Fitting a minibinder to an Acidiplasma archease

A phenylalanine sits on a helix of the archease domain-containing protein from Acidiplasma, an aromatic ring among acidic and polar neighbours. It marks the site for a 71-residue helical minibinder. All structures and binding effects described here are computed predictions, and none has been measured.

Target sequence: MRYRLLKDTGDLKIKVYGRTYTEIFNNAVYAMSMSIIKVHNPKIEVEKNIELHTNNYESLLINLLNDVLFYFETQDTLFFNSKLNVDDFYGVTGKLLGMHIPEKVNYEYIIKAATYHDLEIMPDKNHAIIVFDI

Starting binder: MSEEEIEQEINRAMLDVARVIKRLKREGERVEEGIEFLEEEVEEIEERYGDASERFKEKVEILIEELERLR

Backbone model:
Amino acid sequence: MRYRLLKDTGDLKIKVYGRTYTEIFNNAVYAMSMSIIKVHNPKIEVEKNIELHTNNYESLLINLLNDVLFYFETQDTLFFNSKLNVDDFYGVTGKLLGMHIPEKVNYEYIIKAATYHDLEIMPDKNHAIIVFDI
Amino acid sequence: MSEEEIEQEINRAMLDVARVIKRLKREGERVEEGIEFLEEEVEEIEERYGDASERFKEKVEILIEELERLR
Repeated sequence: MRYRLLKDTGDLKIKVYGRTYTEIFNNAVYAMSMSIIKVHNPKIEVEKNIELHTNNYESLLINLLNDVLFYFETQDTLFFNSKLNVDDFYGVTGKLLGMHIPEKVNYEYIIKAATYHDLEIMPDKNHAIIVFDI
Repeated sequence: MSEEEIEQEINRAMLDVARVIKRLKREGERVEEGIEFLEEEVEEIEERYGDASERFKEKVEILIEELERLR
């Protein structure tokens, strides 16, 4: 299991599983994207190389997720998966793997932003908690 | 204001602009007042946050290109 939706009032709260920052980050991209559009057997149609550097893992994850949202909003591309590596110096590098958005699709959630609210990234406890503004 | 608070404000502002542009494109509306308002919002983001990172500069350029495509 890569993620689970948690009950929350007014927001979308997601528990993301992973034993490393790398696992958590890849599963977070998947979790957020599947919460926008639930896609069965998606095909990879687009790849995007990415590289981000910040000063801590919290900002690294939040900026990554908001970048994925930005491409979804501006380029009609949903990056539902990824092959990312998170290093010990608050950097993430790798590829986002995505698909073009069909003209008619059922959205699960309209996610406005990934937020720092109640953000917990705890690979030593095998999970992260992420709250999205909807 | 902390760096995280600034980044959150930038990310949210850019995403808000992106969603409005997307709505205008989908509906086929070309309301000049709306385009001018969004151009002003992008200029304000650029002026206030344009030196924050190369990444934010790239996003500002994408928003400008999308606004030009609306005209």

That phenylalanine is target F70. At the start, it touches M14 and L15 from the binder's first helix and K59, I62 and L63 from its third. The first helix also runs past target Y116, K112 and E73, while the third meets target D67. Each design is made from the running best and compared with it.

Problem: What happens with Q8->K and R19->P in the first helix, plus I62->V in the third?

Solution: Predicted affinity falls sharply, and the edits are dropped. Q8 lay against target Y116, R19 against target E73 and K112, and I62 against target F70 and T74. The edited binder cannot be placed reliably. Proline is a plausible culprit because it interrupts a helix's backbone hydrogen bonds, but its effect is not isolated.

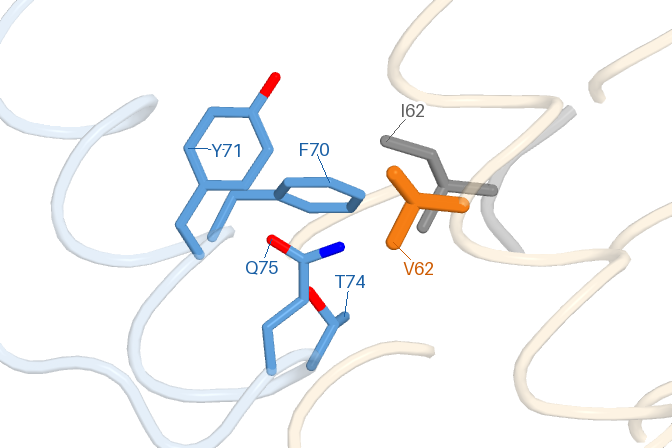
Binder edit I62->V, with the old side chain gray, the new one orange, and target F70, Y71, T74 and Q75 blue. Dashes in these pictures mark polar contacts in a single prediction; the description keeps to bonds found in a majority of the models.

Problem: What does R19->K do on its own?

Solution: The design scores about level with the start, which remains the running best. Lysine still touches target E73 and K112, adds a salt bridge to E73, and hydrogen-bonds to the target backbone at I111 instead of K112. Binder E7 loses its hydrogen bond to target Y116. Either long, positive side chain seems acceptable here.

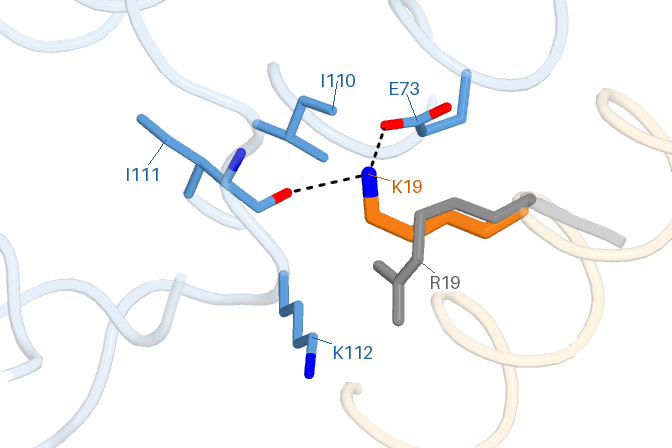
R19->K beside target E73, I111 and K112.

Problem: How do E4->A and M14->R, both in the first helix, fare?

Solution: They are predicted to impair binding severely and are not kept. E4 rested on target Y116 and M14 on target F70, and now no dependable arrangement emerges. Either the shorter side chain or the added charge could be responsible.

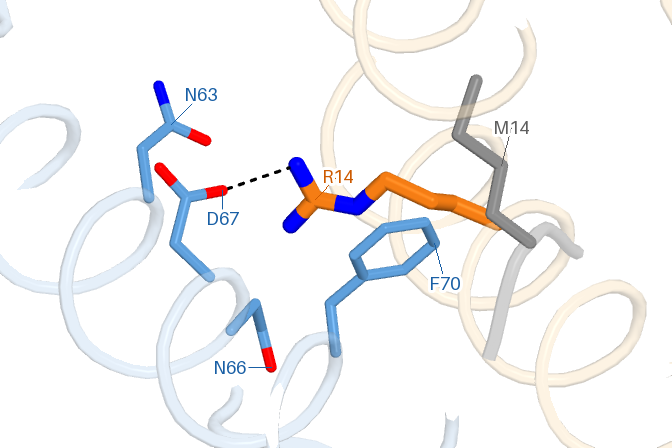
M14->R with target N63, N66, D67 and F70.

Problem: What follows from R12->H in the first helix and K59->V in the third?

Solution: The pair comes out far behind in the prediction, with no trustworthy complex. R12 formed a salt bridge with target D133, and K59 with target D67. Histidine is mostly neutral and valine is nonpolar, so lost charge pairing is a likely cause.

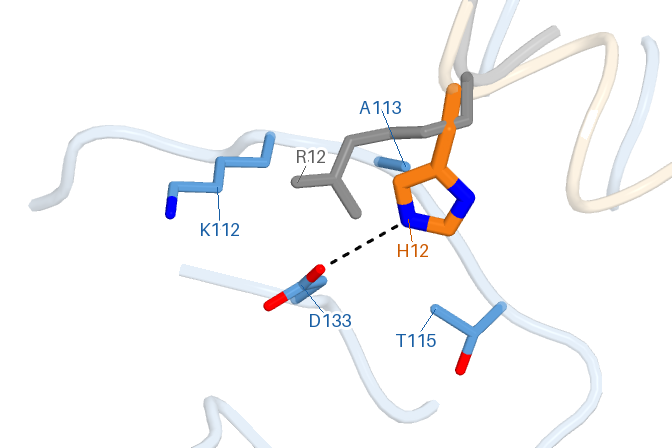
R12->H near target K112, T115 and D133.

Problem: What about M14->R alone?

Solution: It scores far below the running best, and its position on the target is uncertain. This edit is therefore enough to explain the earlier loss alongside E4->A. Methionine offered target F70 a flexible, nonpolar surface, and arginine's charge is probably costly to bury there.

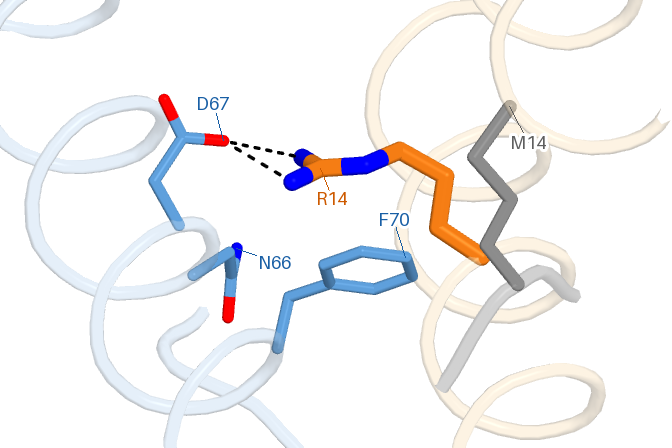
M14->R beside target N66, D67 and F70.

Problem: How does the first helix respond to the charge reversals R12->D and R19->E?

Solution: They are expected to reduce affinity greatly, and no clear binding mode remains. The arginines faced target D133 and E73, respectively. Their replacements would put acid against acid, which suggests repulsion, though the two effects cannot be separated.

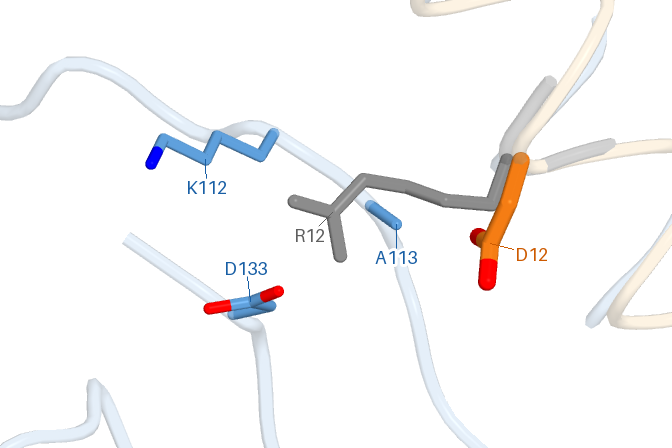
R12->D with target K112, A113 and D133.

Problem: What do the aromatic edits K22->Y and L63->W bring?

Solution: Predicted affinity falls steeply, and the binder has no reliable placement. On the first helix, tyrosine cannot reproduce the salt bridge from K22 to target E73. On the third, tryptophan may be too bulky for the space where L63 met target F70.

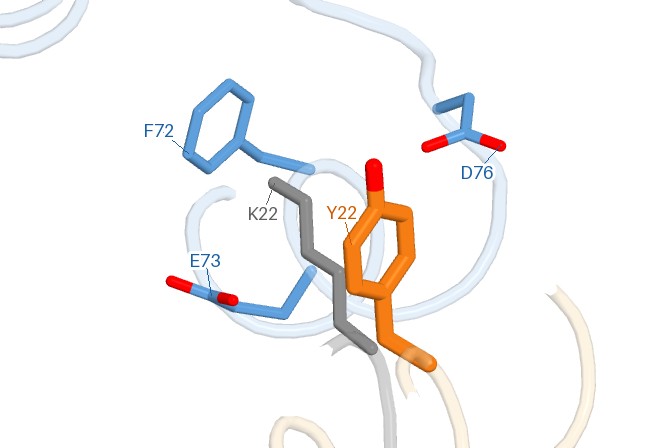
K22->Y near target F72, E73 and D76.

Problem: What is the effect of R55->L and L63->I in the third helix?

Solution: The design scores below the start, which is still the running best. R55 hydrogen-bonded to target N63 and formed a salt bridge with target D67, and leucine can do neither. Isoleucine also changes the shape offered to target F70. The new complex is too uncertain to show which matters.

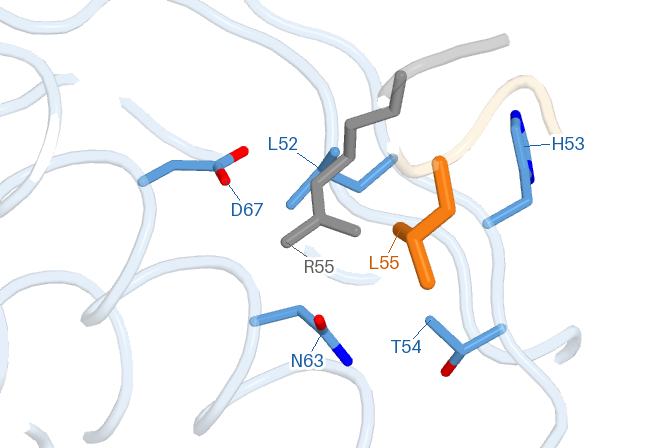
R55->L with target L52, N63 and D67.

Problem: What does Q8->N, a shorter amide in the first helix, do?

Solution: It is predicted to improve binding and becomes the running best. Like glutamine, asparagine lies against target Y116. Elsewhere, binder E7 loses its hydrogen bond to that tyrosine, and binder R12 moves away from the like charge of target K112. The same shifts accompanied R19->K without a gain, so the contacts do not explain this result.

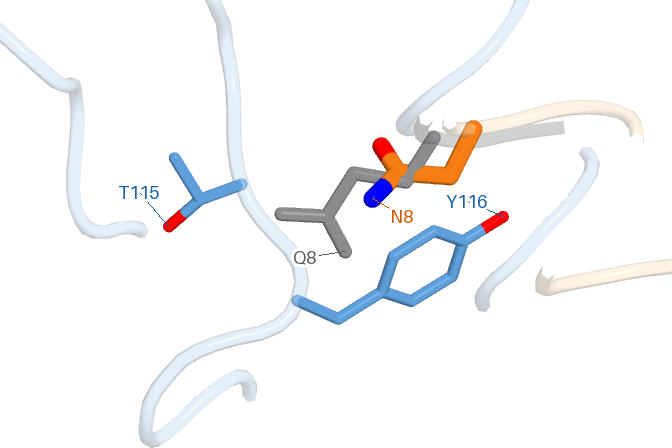
Q8->N beside target T115 and Y116.

Problem: How do K22->R in the first helix and K59->H in the third work together?

Solution: Predicted affinity rises, and both edits carry forward. R22 moves the salt bridge from target E73 to D76, touches target F72 and hydrogen-bonds to target Y107. H59 stays against target F70 and trades its salt bridge with target D67 for a hydrogen bond. Binder A18 meets F70 as binder M14 leaves it. Arginine's broad tip may help by reaching more partners, but neither edit is tested alone.

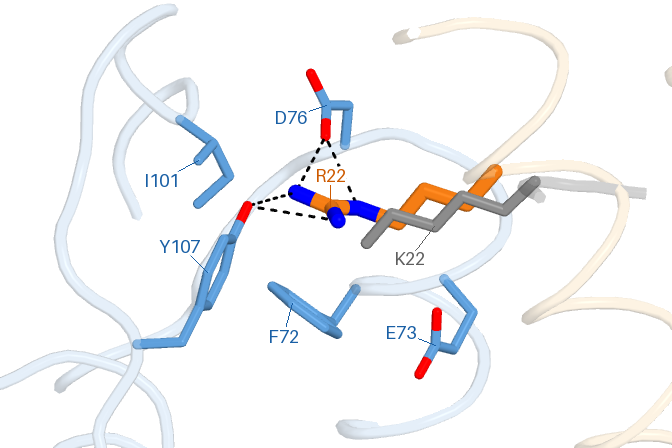
K22->R among target F72, E73, D76 and Y107.

Problem: What comes of E4->H in the first helix with E32->D in the second?

Solution: This design comes out ahead in the prediction and takes over as the running best. H4 keeps the contact with target Y116, and position 32 has no lasting target contact in either form. Binder N8 now touches target T115 and hydrogen-bonds to the backbone of Y116. A closer fit along that loop may account for the gain.

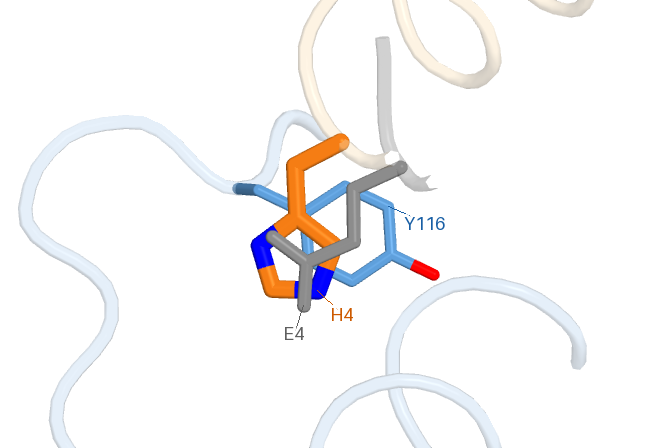
E4->H next to target Y116.

Problem: What happens with H4->K and E7->L, a helical turn apart?

Solution: Predicted affinity is essentially unchanged, so neither edit is adopted. Both positions still touch target Y116. Leucine cannot make the hydrogen bond to that tyrosine, which E7 has regained in the running best. The bond may be dispensable, or the new side chains may offset its loss.

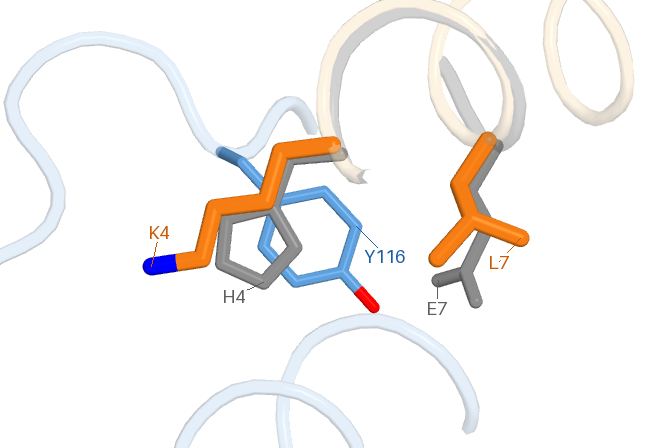
E7->L and H4->K beside target Y116.

Problem: What if H4->K comes with L24->M in the first helix and E66->Q in the third?

Solution: The combination is expected to enhance affinity and becomes the running best. K4 stays on target Y116, position 24 remains without a steady contact, and Q66 only grazes target T74 and Q75. Binder R19 and R22 gain salt bridges to target E73, and binder M14 meets target N66, although R22 leaves target F72 and Y107. A more positive binder may suit this acidic patch, but no single edit can take the credit.

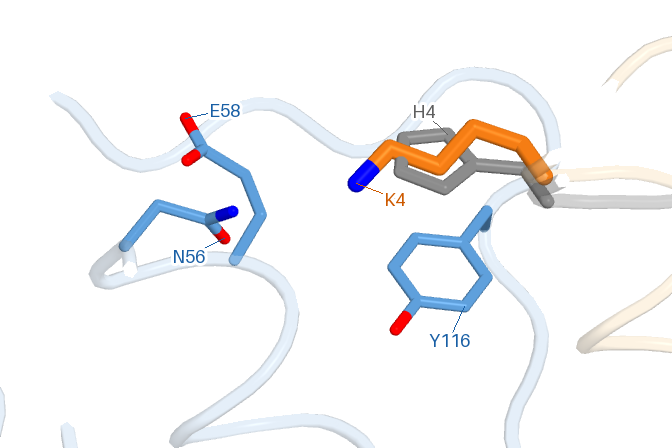
H4->K with target N56, E58 and Y116.

Problem: What does lengthening a first-helix acid through D16->E do?

Solution: The prediction is about the same, and D16 stays. Neither side chain holds a contact with the target, and the charge is conserved. Binder R12 again parts from target K112, with no evident benefit.

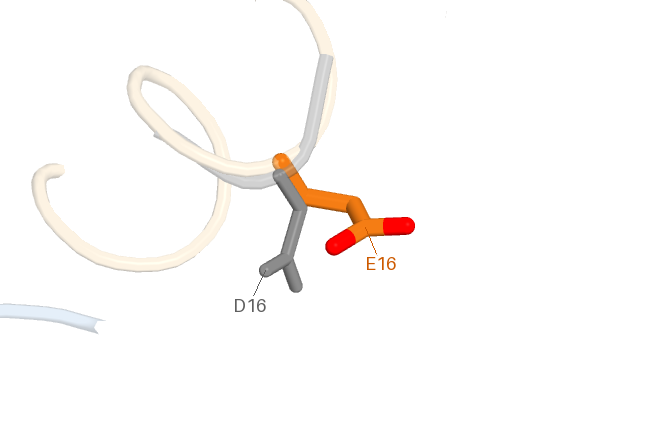
D16->E, with no target residue close enough to be drawn.

Problem: How do the leucine edits N11->L and R55->L fare?

Solution: They score far below the running best and are discarded. In the first helix, L11 touches target N66 as asparagine did. In the third, L55 merely brushes target L52, giving up arginine's contact with target N63 and its salt bridge to D67. That lost pairing is a likely contributor, though N11->L may share the blame.

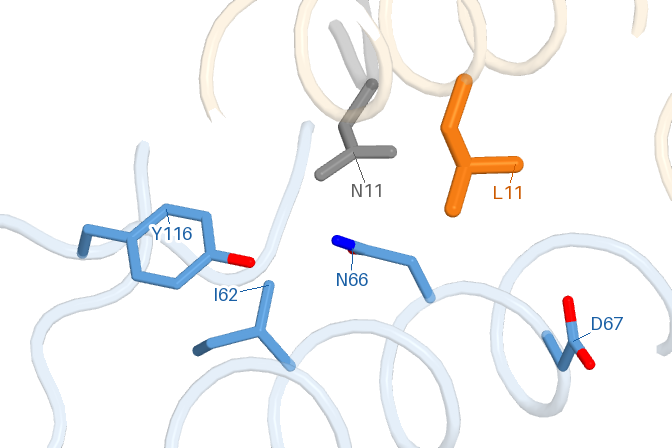
N11->L near target I62, N66, D67 and Y116.

Problem: What results from K4->R together with the reversion D32->E?

Solution: The edits are predicted to impair binding, so the running best stands. R4 still touches target Y116, and E32 has no steady partner on the target. Binder N8, however, loses its contact with target T115 and its hydrogen bond to the Y116 backbone. Those contacts appeared alongside E32->D, hinting that position 32 could act indirectly, but position 4 changes on both occasions.

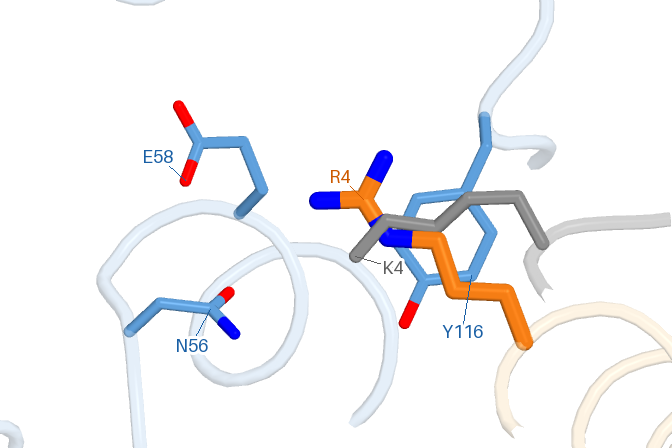
K4->R with target N56, E58 and Y116.

Problem: What do E7->T and L15->F do to the first helix's fit?

Solution: Predicted affinity falls a long way, and both are dropped. T7 touches target Y116 without glutamate's hydrogen bond. L15 nestled among target N66, L69, F70 and A113, whereas F15 lies against target E73 and K112. The ring may be too large for leucine's niche, though it is not tested alone.

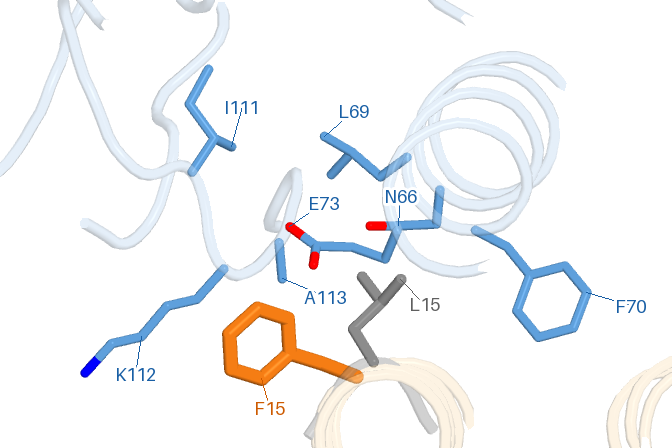
L15->F among target N66, L69, F70, E73, K112 and A113.

Problem: How does N8->F in the first helix combine with R55->G in the third?

Solution: The design comes out far behind in the prediction and is not kept. F8 still touches target T115 and Y116 but loses the hydrogen bond to the target backbone. G55 gives up target N63 and D67, and glycine may also loosen the helix. Either edit could contribute.

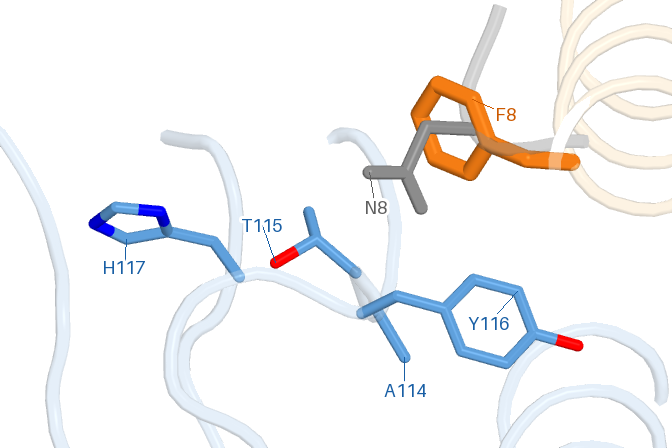
N8->F beside target A114, T115, Y116 and H117.

The best design overall carries E4->K, Q8->N, K22->R, L24->M, E32->D, K59->H and E66->Q. It scores far above the start, and its interface is modelled with confidence.

Final binder: MSEKEIENEINRAMLDVARVIRRMKREGERVDEGIEFLEEEVEEIEERYGDASERFKEHVEILIEQLERLR

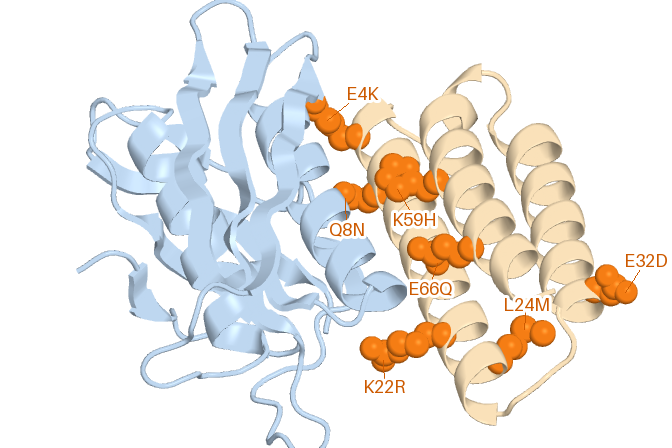
The final complex, with the target pale blue, the binder pale orange and side chains that differ from the start as orange spheres.

The predictions favor a binder that surrounds target F70 with modestly sized, mostly nonpolar side chains: L15, A18, H59, I62 and L63, with M14 nearby on target N66. Around this core, they favor positive charges facing the target's acids, with binder R12 at target D133, binder R19 and R22 at target E73, and binder R55 at target D67. Lysine appears to serve equally well at position 19. Along the target's Y116 loop, they favor a small amide at binder position 8, while positions 4 and 7 seem more tolerant.

The clearest thing to avoid is arginine at binder position 14. On the less direct evidence of combined edits, the predictions also disfavor acids at 12 and 19, proline within the first helix, large aromatics at 15 and 63, and giving up the arginine at 55.